# Reading a minibinder interface on a DUF4258 protein

The target is a DUF4258 domain-containing protein from unclassified Euryarchaeota, possibly just one domain of the full protein.

Target sequence: MLPFDIDEISIDVSKHFRNTWMRKWNWDQFDLREALREAYRVSRLGGMKWEVFVRKHGGKKLVIVYDAQTEEVFVITGAEG

Starting binder, 88 residues: MNELKEALKELEELKDKFPKKYRIFIKVLIEEIEEVLNKDPTKEELEEKIEILYAIEDFMKEKGSSKEAIKLAKKVIELFKELKKEKN

The predicted pose of the binder on its target:
Amino acid sequence: MLPFDIDEISIDVSKHFRNTWMRKWNWDQFDLREALREAYRVSRLGGMKWEVFVRKHGGKKLVIVYDAQTEEVFVITGAEG
Amino acid sequence: MNELKEALKELEELKDKFPKKYRIFIKVLIEEIEEVLNKDPTKEELEEKIEILYAIEDFMKEKGSSKEAIKLAKKVIELFKELKKEKN
């Protein structure tokens, strides 16, 4: 499971993720937070990097960075599947 | 690889000079370099790393990081792109 409280965590998104993936998927910030709640697979890629697989109108993958010291999540990029 | 080690040293020095909330982006750059230095990545792994580096550069620009930090991030991106070319 993800190492943070999805409802309380500060989430920021890269310009790339916002303009490419969120626009393509027609997601706003509430959709993103909802997608994280529906994560069916989570893998730690190393360091602060995580791979999160979600099911929201099809399978999607998110790559995030989580900073436990500041309790912030940064969404780096996405992919289909 | 000597250029990556130099970039790593510069990033380590820069990390402690900046406010704590901006250090995360520098830490990610450092981690990506260390992973390359410790294990020779595949071309596909480098492509993923380059995507991460571009996103970090964008965050640094949006958050108003110093021109010095952004220039170093760009240098790391170019070094990773050169490594990717060598695998073709």

The site is a sheet surface that includes target V63, V65, F74 and I76, bordered by D12 through H16 and by M48 and K49. The binder meets it with helices 2 and 3. Every structure and binding outcome here comes from computation, not measurement. Each mutant is built from the working design, the best so far, and compared with it. Replacements are always in the binder.

## 1. Positions 55, 59 and 62

The first mutant changes A to L at position 55, F to M at 59 and E to W at 62. A55 rests on target I76, F59 covers D12 through S14, F74 and I76, and E62 only grazes the target.

The binder is predicted to hold the target less firmly. L55 reaches target H16 and T77, M59 covers less, and W62 lies against S14, K15 and R18. Binder I52 loses I76, so the added bulk may shift helix 3.

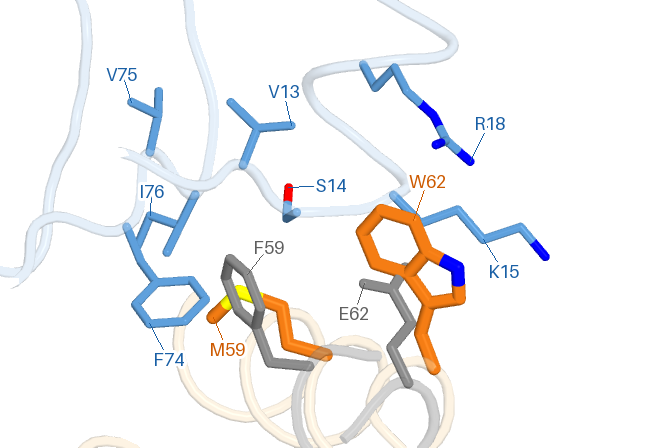
F to M at 59 and E to W at 62 near target S14, K15 and F74, with old side chains gray, new ones orange and target residues blue. Throughout, dashed lines are the polar contacts of just the one model drawn; the text follows the consensus of the predictions, so the two can differ.

## 2. Positions 32, 51, 54 and 55

Next come E to D at positions 32 and 51, Y to I at 54 and A to G at 55. E32 pairs with target K49 and A55 touches I76, while E51 and Y54 make little contact.

The computed verdict is beneficial, and this becomes the working design. D32 keeps the salt bridge, D51 hydrogen-bonds to target H16 and T77, and I54 packs against H16. Smaller side chains plausibly let helix 3 settle closer, since binder I52 gains V63 and I56 gains I76.

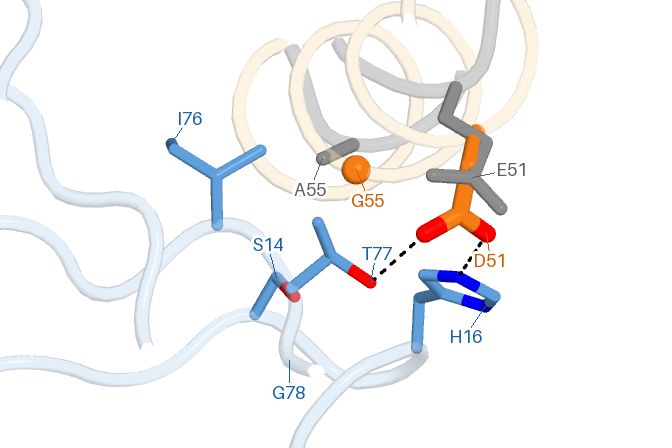
E to D at 51 and A to G at 55 beside target H16, I76 and T77.

## 3. Positions 24, 48, 51 and 54

Here we have I to H at position 24, E to V at 48, D to Q at 51 and I to L at 54. I24 touches target M48, V65 and D67, E48 pairs with K61, and D51 and I54 hold H16.

The modelled interaction is undermined. H24 shifts toward target D67 and F74, and the other replacements make no steady contact. Releasing H16 is a likely cost.

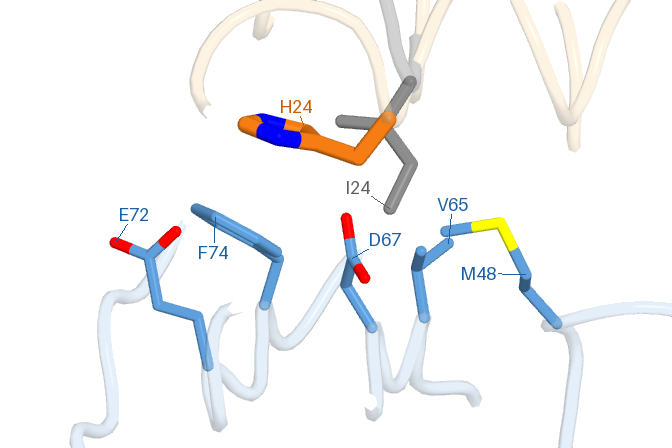
I to H at 24 among target M48, V65, D67 and F74.

## 4. Positions 31, 48, 51 and 59

This mutant takes E to D at positions 31 and 48, D to F at 51 and F to Y at 59. E31 skims the target's G47 loop, E48 pairs with K61, D51 bonds to H16 and T77, and F59 spans D12 to I76.

These replacements strongly disfavor predicted binding. Y59 gains a hydrogen bond to target D12, but D48 loses K61 and F51 cannot supply aspartate's hydrogen bonds. Binder I54 and D58 also release H16, which again looks costly.

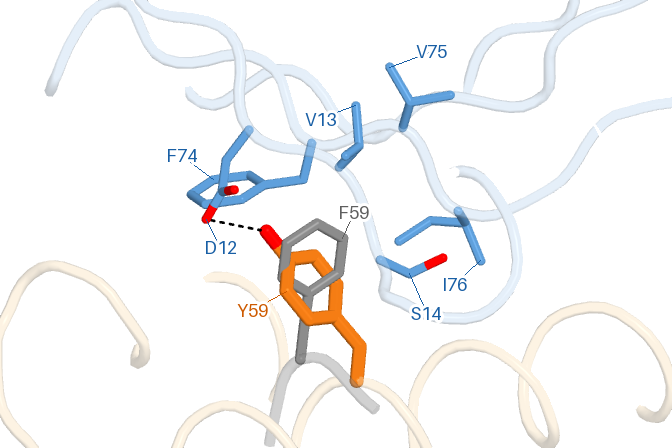
F to Y at 59 near target D12, S14, F74 and I76.

## 5. Positions 59 and 62

Now try F to L at position 59 and E to Q at 62. F59 lies across target S14, F74 and their neighbors. E62 bonds to the K15 backbone and sits near D12.

The predicted interaction strengthens, and both replacements stay. L59 retains target S14 and F74, while Q62 bonds to the backbone of both V13 and K15. The amide probably helps by adding a hydrogen-bond donor and removing repulsion from D12.

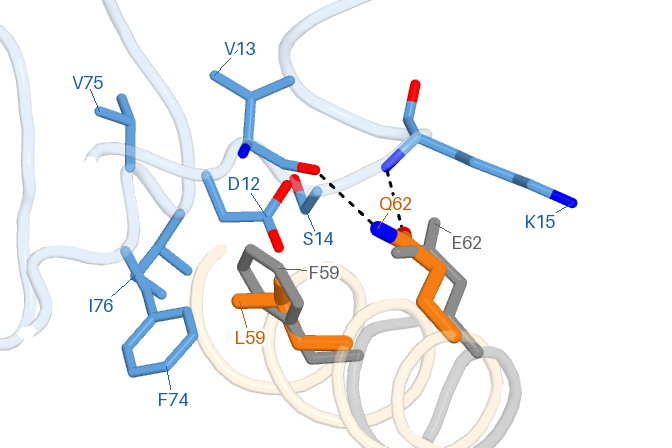
F to L at 59 and E to Q at 62 along target D12 through K15 and F74.

## 6. Positions 20 and 23

The replacements are K to R at position 20 and R to K at 23. Neither original residue steadily touches the target.

The binder is expected to hold on about as firmly, so the working design stands. Both swaps preserve charge, and neither makes a lasting contact.

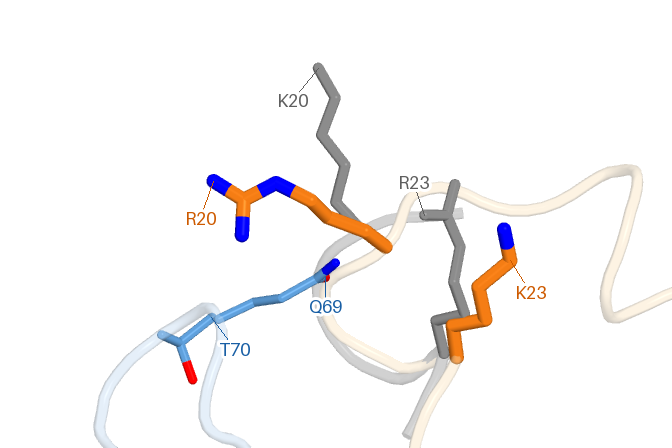
K to R at 20 and R to K at 23, with target Q69 and T70.

## 7. Positions 27, 28 and 32

Helix 2 gets K to R at position 27, V to L at 28 and D to W at 32. K27 touches target M48, V28 touches K49 and V65, and D32 pairs with K49.

The prediction is sharply detrimental. R27 barely reaches target M48, L28 keeps the same partners, and W32 merely leans on K49. Trading a salt bridge for a bulky ring may be the problem.

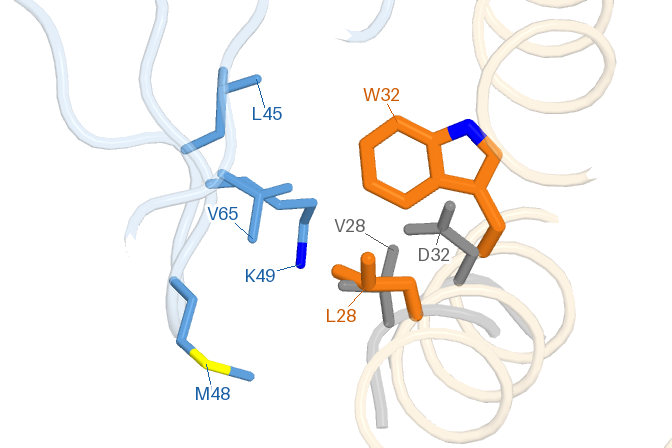
V to L at 28 and D to W at 32 near target M48, K49 and V65.

## 8. Positions 24, 51 and 55

Consider I to N at position 24, D to Q at 51 and G to L at 55. I24 sits against target M48, V65 and D67, D51 bonds to H16 and T77, and G55 hardly touches anything.

The computed interaction is badly undermined, with no reliable bound arrangement to inspect. Q51 and L55 each appeared in an earlier weaker mutant, so disruption near target H16 is a reasonable guess.

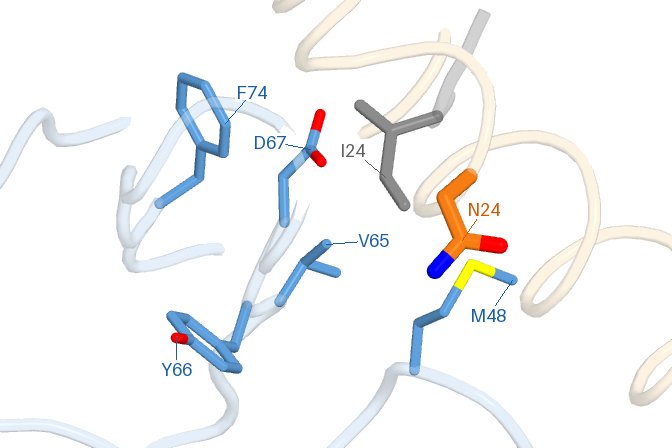
I to N at 24, overlaid on the earlier design's pose, near target M48, V65 and F74.

## 9. Positions 25, 58 and 62

This one combines F to V at position 25, D to Y at 58 and Q to S at 62. F25 contacts target F74, D58 bonds to the H16 backbone, and Q62 to that of V13 and K15.

The combination heavily disfavors modelled binding, and the binder's placement becomes uncertain. Valine and serine may be too short for those contacts, and tyrosine is a poor stand-in for aspartate.

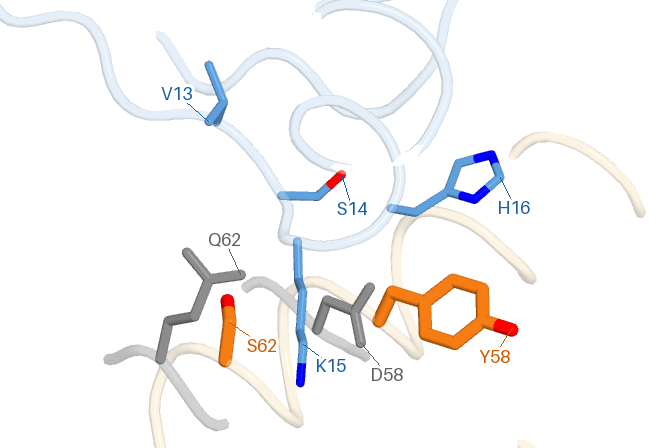
D to Y at 58 and Q to S at 62 beside target V13 through H16.

## 10. Positions 24, 27, 48 and 56

Next are I to P at position 24, K to Q at 27, E to L at 48 and I to A at 56. I24 and K27 touch target M48, I56 touches I76, and E48 has no steady partner in this model.

The predicted interaction weakens greatly. P24 and Q27 keep target M48 but P24 loses V65, L48 brushes K61, and A56 scarcely reaches I76. Lost hydrophobic packing is a plausible cause.

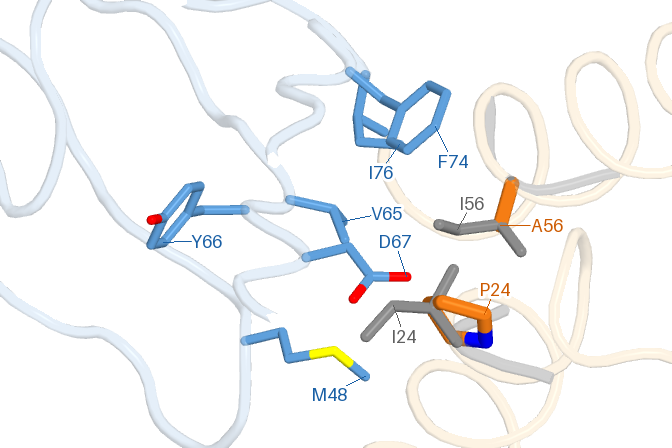
I to P at 24 and I to A at 56, with target M48, V65 and I76.

## 11. Positions 5, 20 and 50

This mutant has K to R at positions 5 and 20, and I to V at 50. None of the original residues has a steady target contact.

The binder is predicted to grip more firmly, and all three carry forward. R20 pairs with target D67 and bonds to Q69, while binder F25 gains V65 and L59 gains I76. R20 did nothing in mutant 6, so the noncontacting R5 and V50 may matter indirectly.

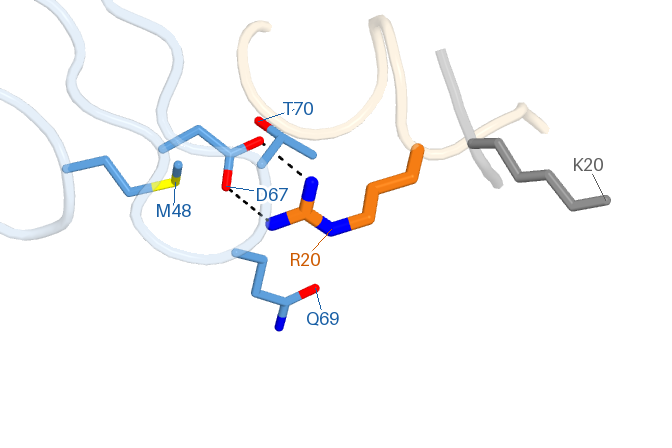
K to R at 20 near target D67 and Q69.

## 12. Positions 24, 48 and 62

Here the replacements are I to M at position 24, E to Y at 48 and Q to R at 62. I24 touches target M48, E48 pairs with K61, and Q62 bonds to the V13 and K15 backbone.

The computed effect is strongly detrimental. Yet M24 touches more of the sheet, Y48 bonds to target E51 and K61, and R62 pairs with D12. Position 62 loses K15, F25 loses V65 and L59 loses I76, suggesting that larger side chains displace more useful contacts.

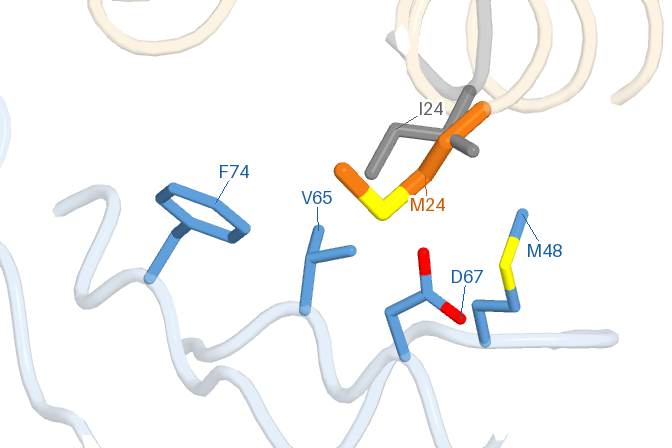
I to M at 24 among target M48, V65, D67 and F74.

## 13. Positions 18, 56 and 63

Now take F to A at position 18, I to L at 56 and K to F at 63. F18 has no steady contact, I56 rests on target I76, and K63 pairs with D12 while touching F74.

The modelled interaction is strengthened, giving a new working design. L56 keeps target I76, F63 packs against D12 and F74, and binder I24 regains F74. Better nonpolar coverage may outweigh the lost salt bridge.

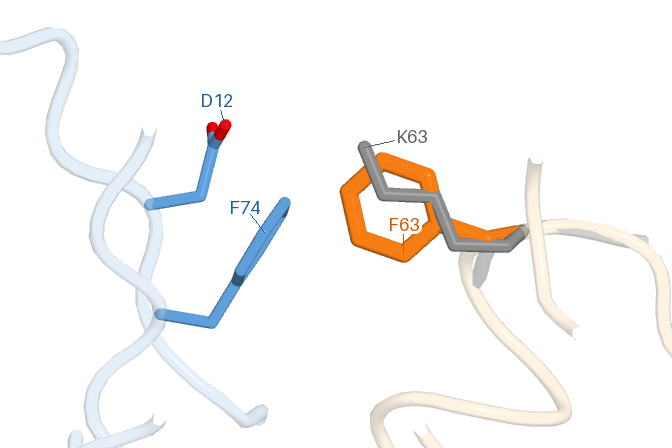
K to F at 63 beside target D12 and F74.

## 14. Positions 24 and 31

The pair here is I to P at position 24 and E to D at 31. I24 touches target M48 and F74, and E31 bonds to the G47 backbone.

The influence on predicted binding is roughly neutral, and neither is kept. P24 retains only M48, D31 loses the hydrogen bond, and binder R20 releases D67. These contacts seem dispensable, which shifts suspicion in mutants 4 and 10 toward their other replacements.

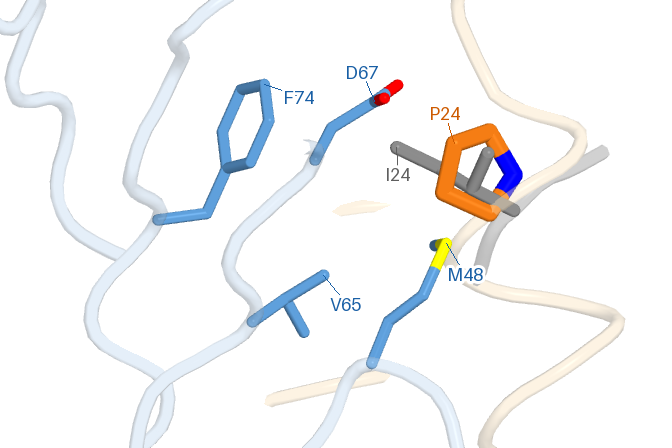
I to P at 24 near target M48 and F74.

## 15. Positions 20 and 24

This mutant makes R to E at position 20 and I to E at 24. R20 engages target D67 and Q69, and I24 touches M48 and F74.

The computed interaction weakens. E20 has no steady partner, and E24 keeps M48 but sits near target D67 and E72. Since losing the D67 bridge was just tolerated, charge repulsion is the likelier explanation.

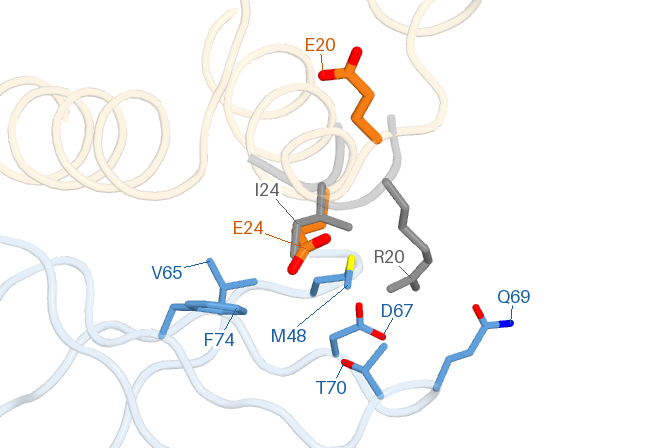
R to E at 20 and I to E at 24 near target M48, D67 and Q69.

## 16. Positions 13, 20 and 24

Here we make E to K at position 13, R to K at 20 and I to P at 24. E13 has no steady contact, R20 holds target D67 and Q69, and I24 touches M48 and F74.

The binder is predicted to hold about as firmly, so the working design stays. Neither lysine makes steady contact, P24 keeps M48, and binder E48 loses K61. Neither salt bridge appears essential.

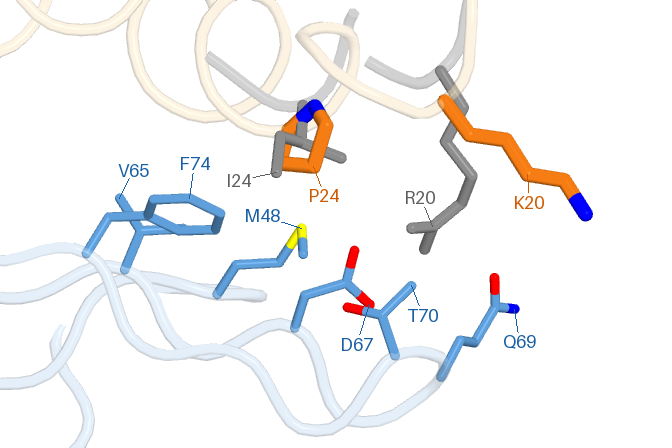
R to K at 20 and I to P at 24 near target M48, D67 and Q69.

## What this target wants

The best design is mutant 13, which includes the replacements from mutants 2, 5 and 11. Its predicted binding is far better than the start's, with a confidently modelled interface.

Final sequence: MNELREALKELEELKDKAPRKYRIFIKVLIEDIEEVLNKDPTKEELEEKVDILIGLEDLMKQFGSSKEAIKLAKKVIELFKELKKEKN

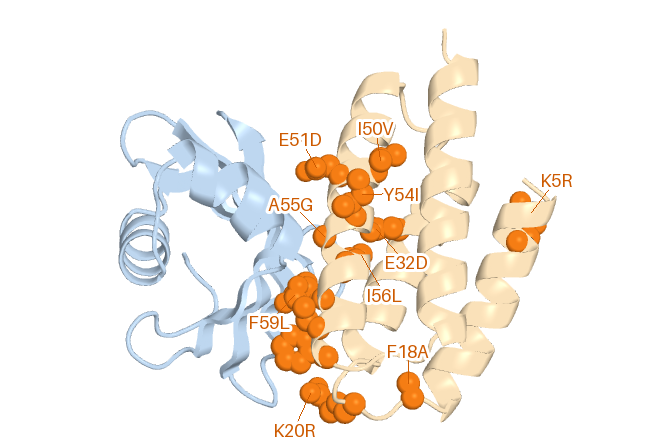
The final complex, with the target pale blue, the binder pale orange and side chains that differ from the start as orange spheres.

Replacements always came in groups, so individual roles remain inferences. The predictions favor nonpolar coverage of target V63, V65, F74 and I76 by binder F25, I52, L56, L59 and F63, with tiny G55 apparently letting helix 3 sit close.

Around that patch, they favor D51 bonding to target H16 and T77, I54 packing on H16, D58 and Q62 bonding to the backbone of V13, K15 and H16, and an acid at 32 facing K49. Binder position 20 tolerates arginine or lysine, and 24 tolerates isoleucine or proline.

The modelled results argue against acids at 20 and 24 near target D67, bulk at 32, 55 or 62, alanine at 56, and giving up the hydrogen bonds at 51. Extra contacts do not necessarily help when they displace the central packing.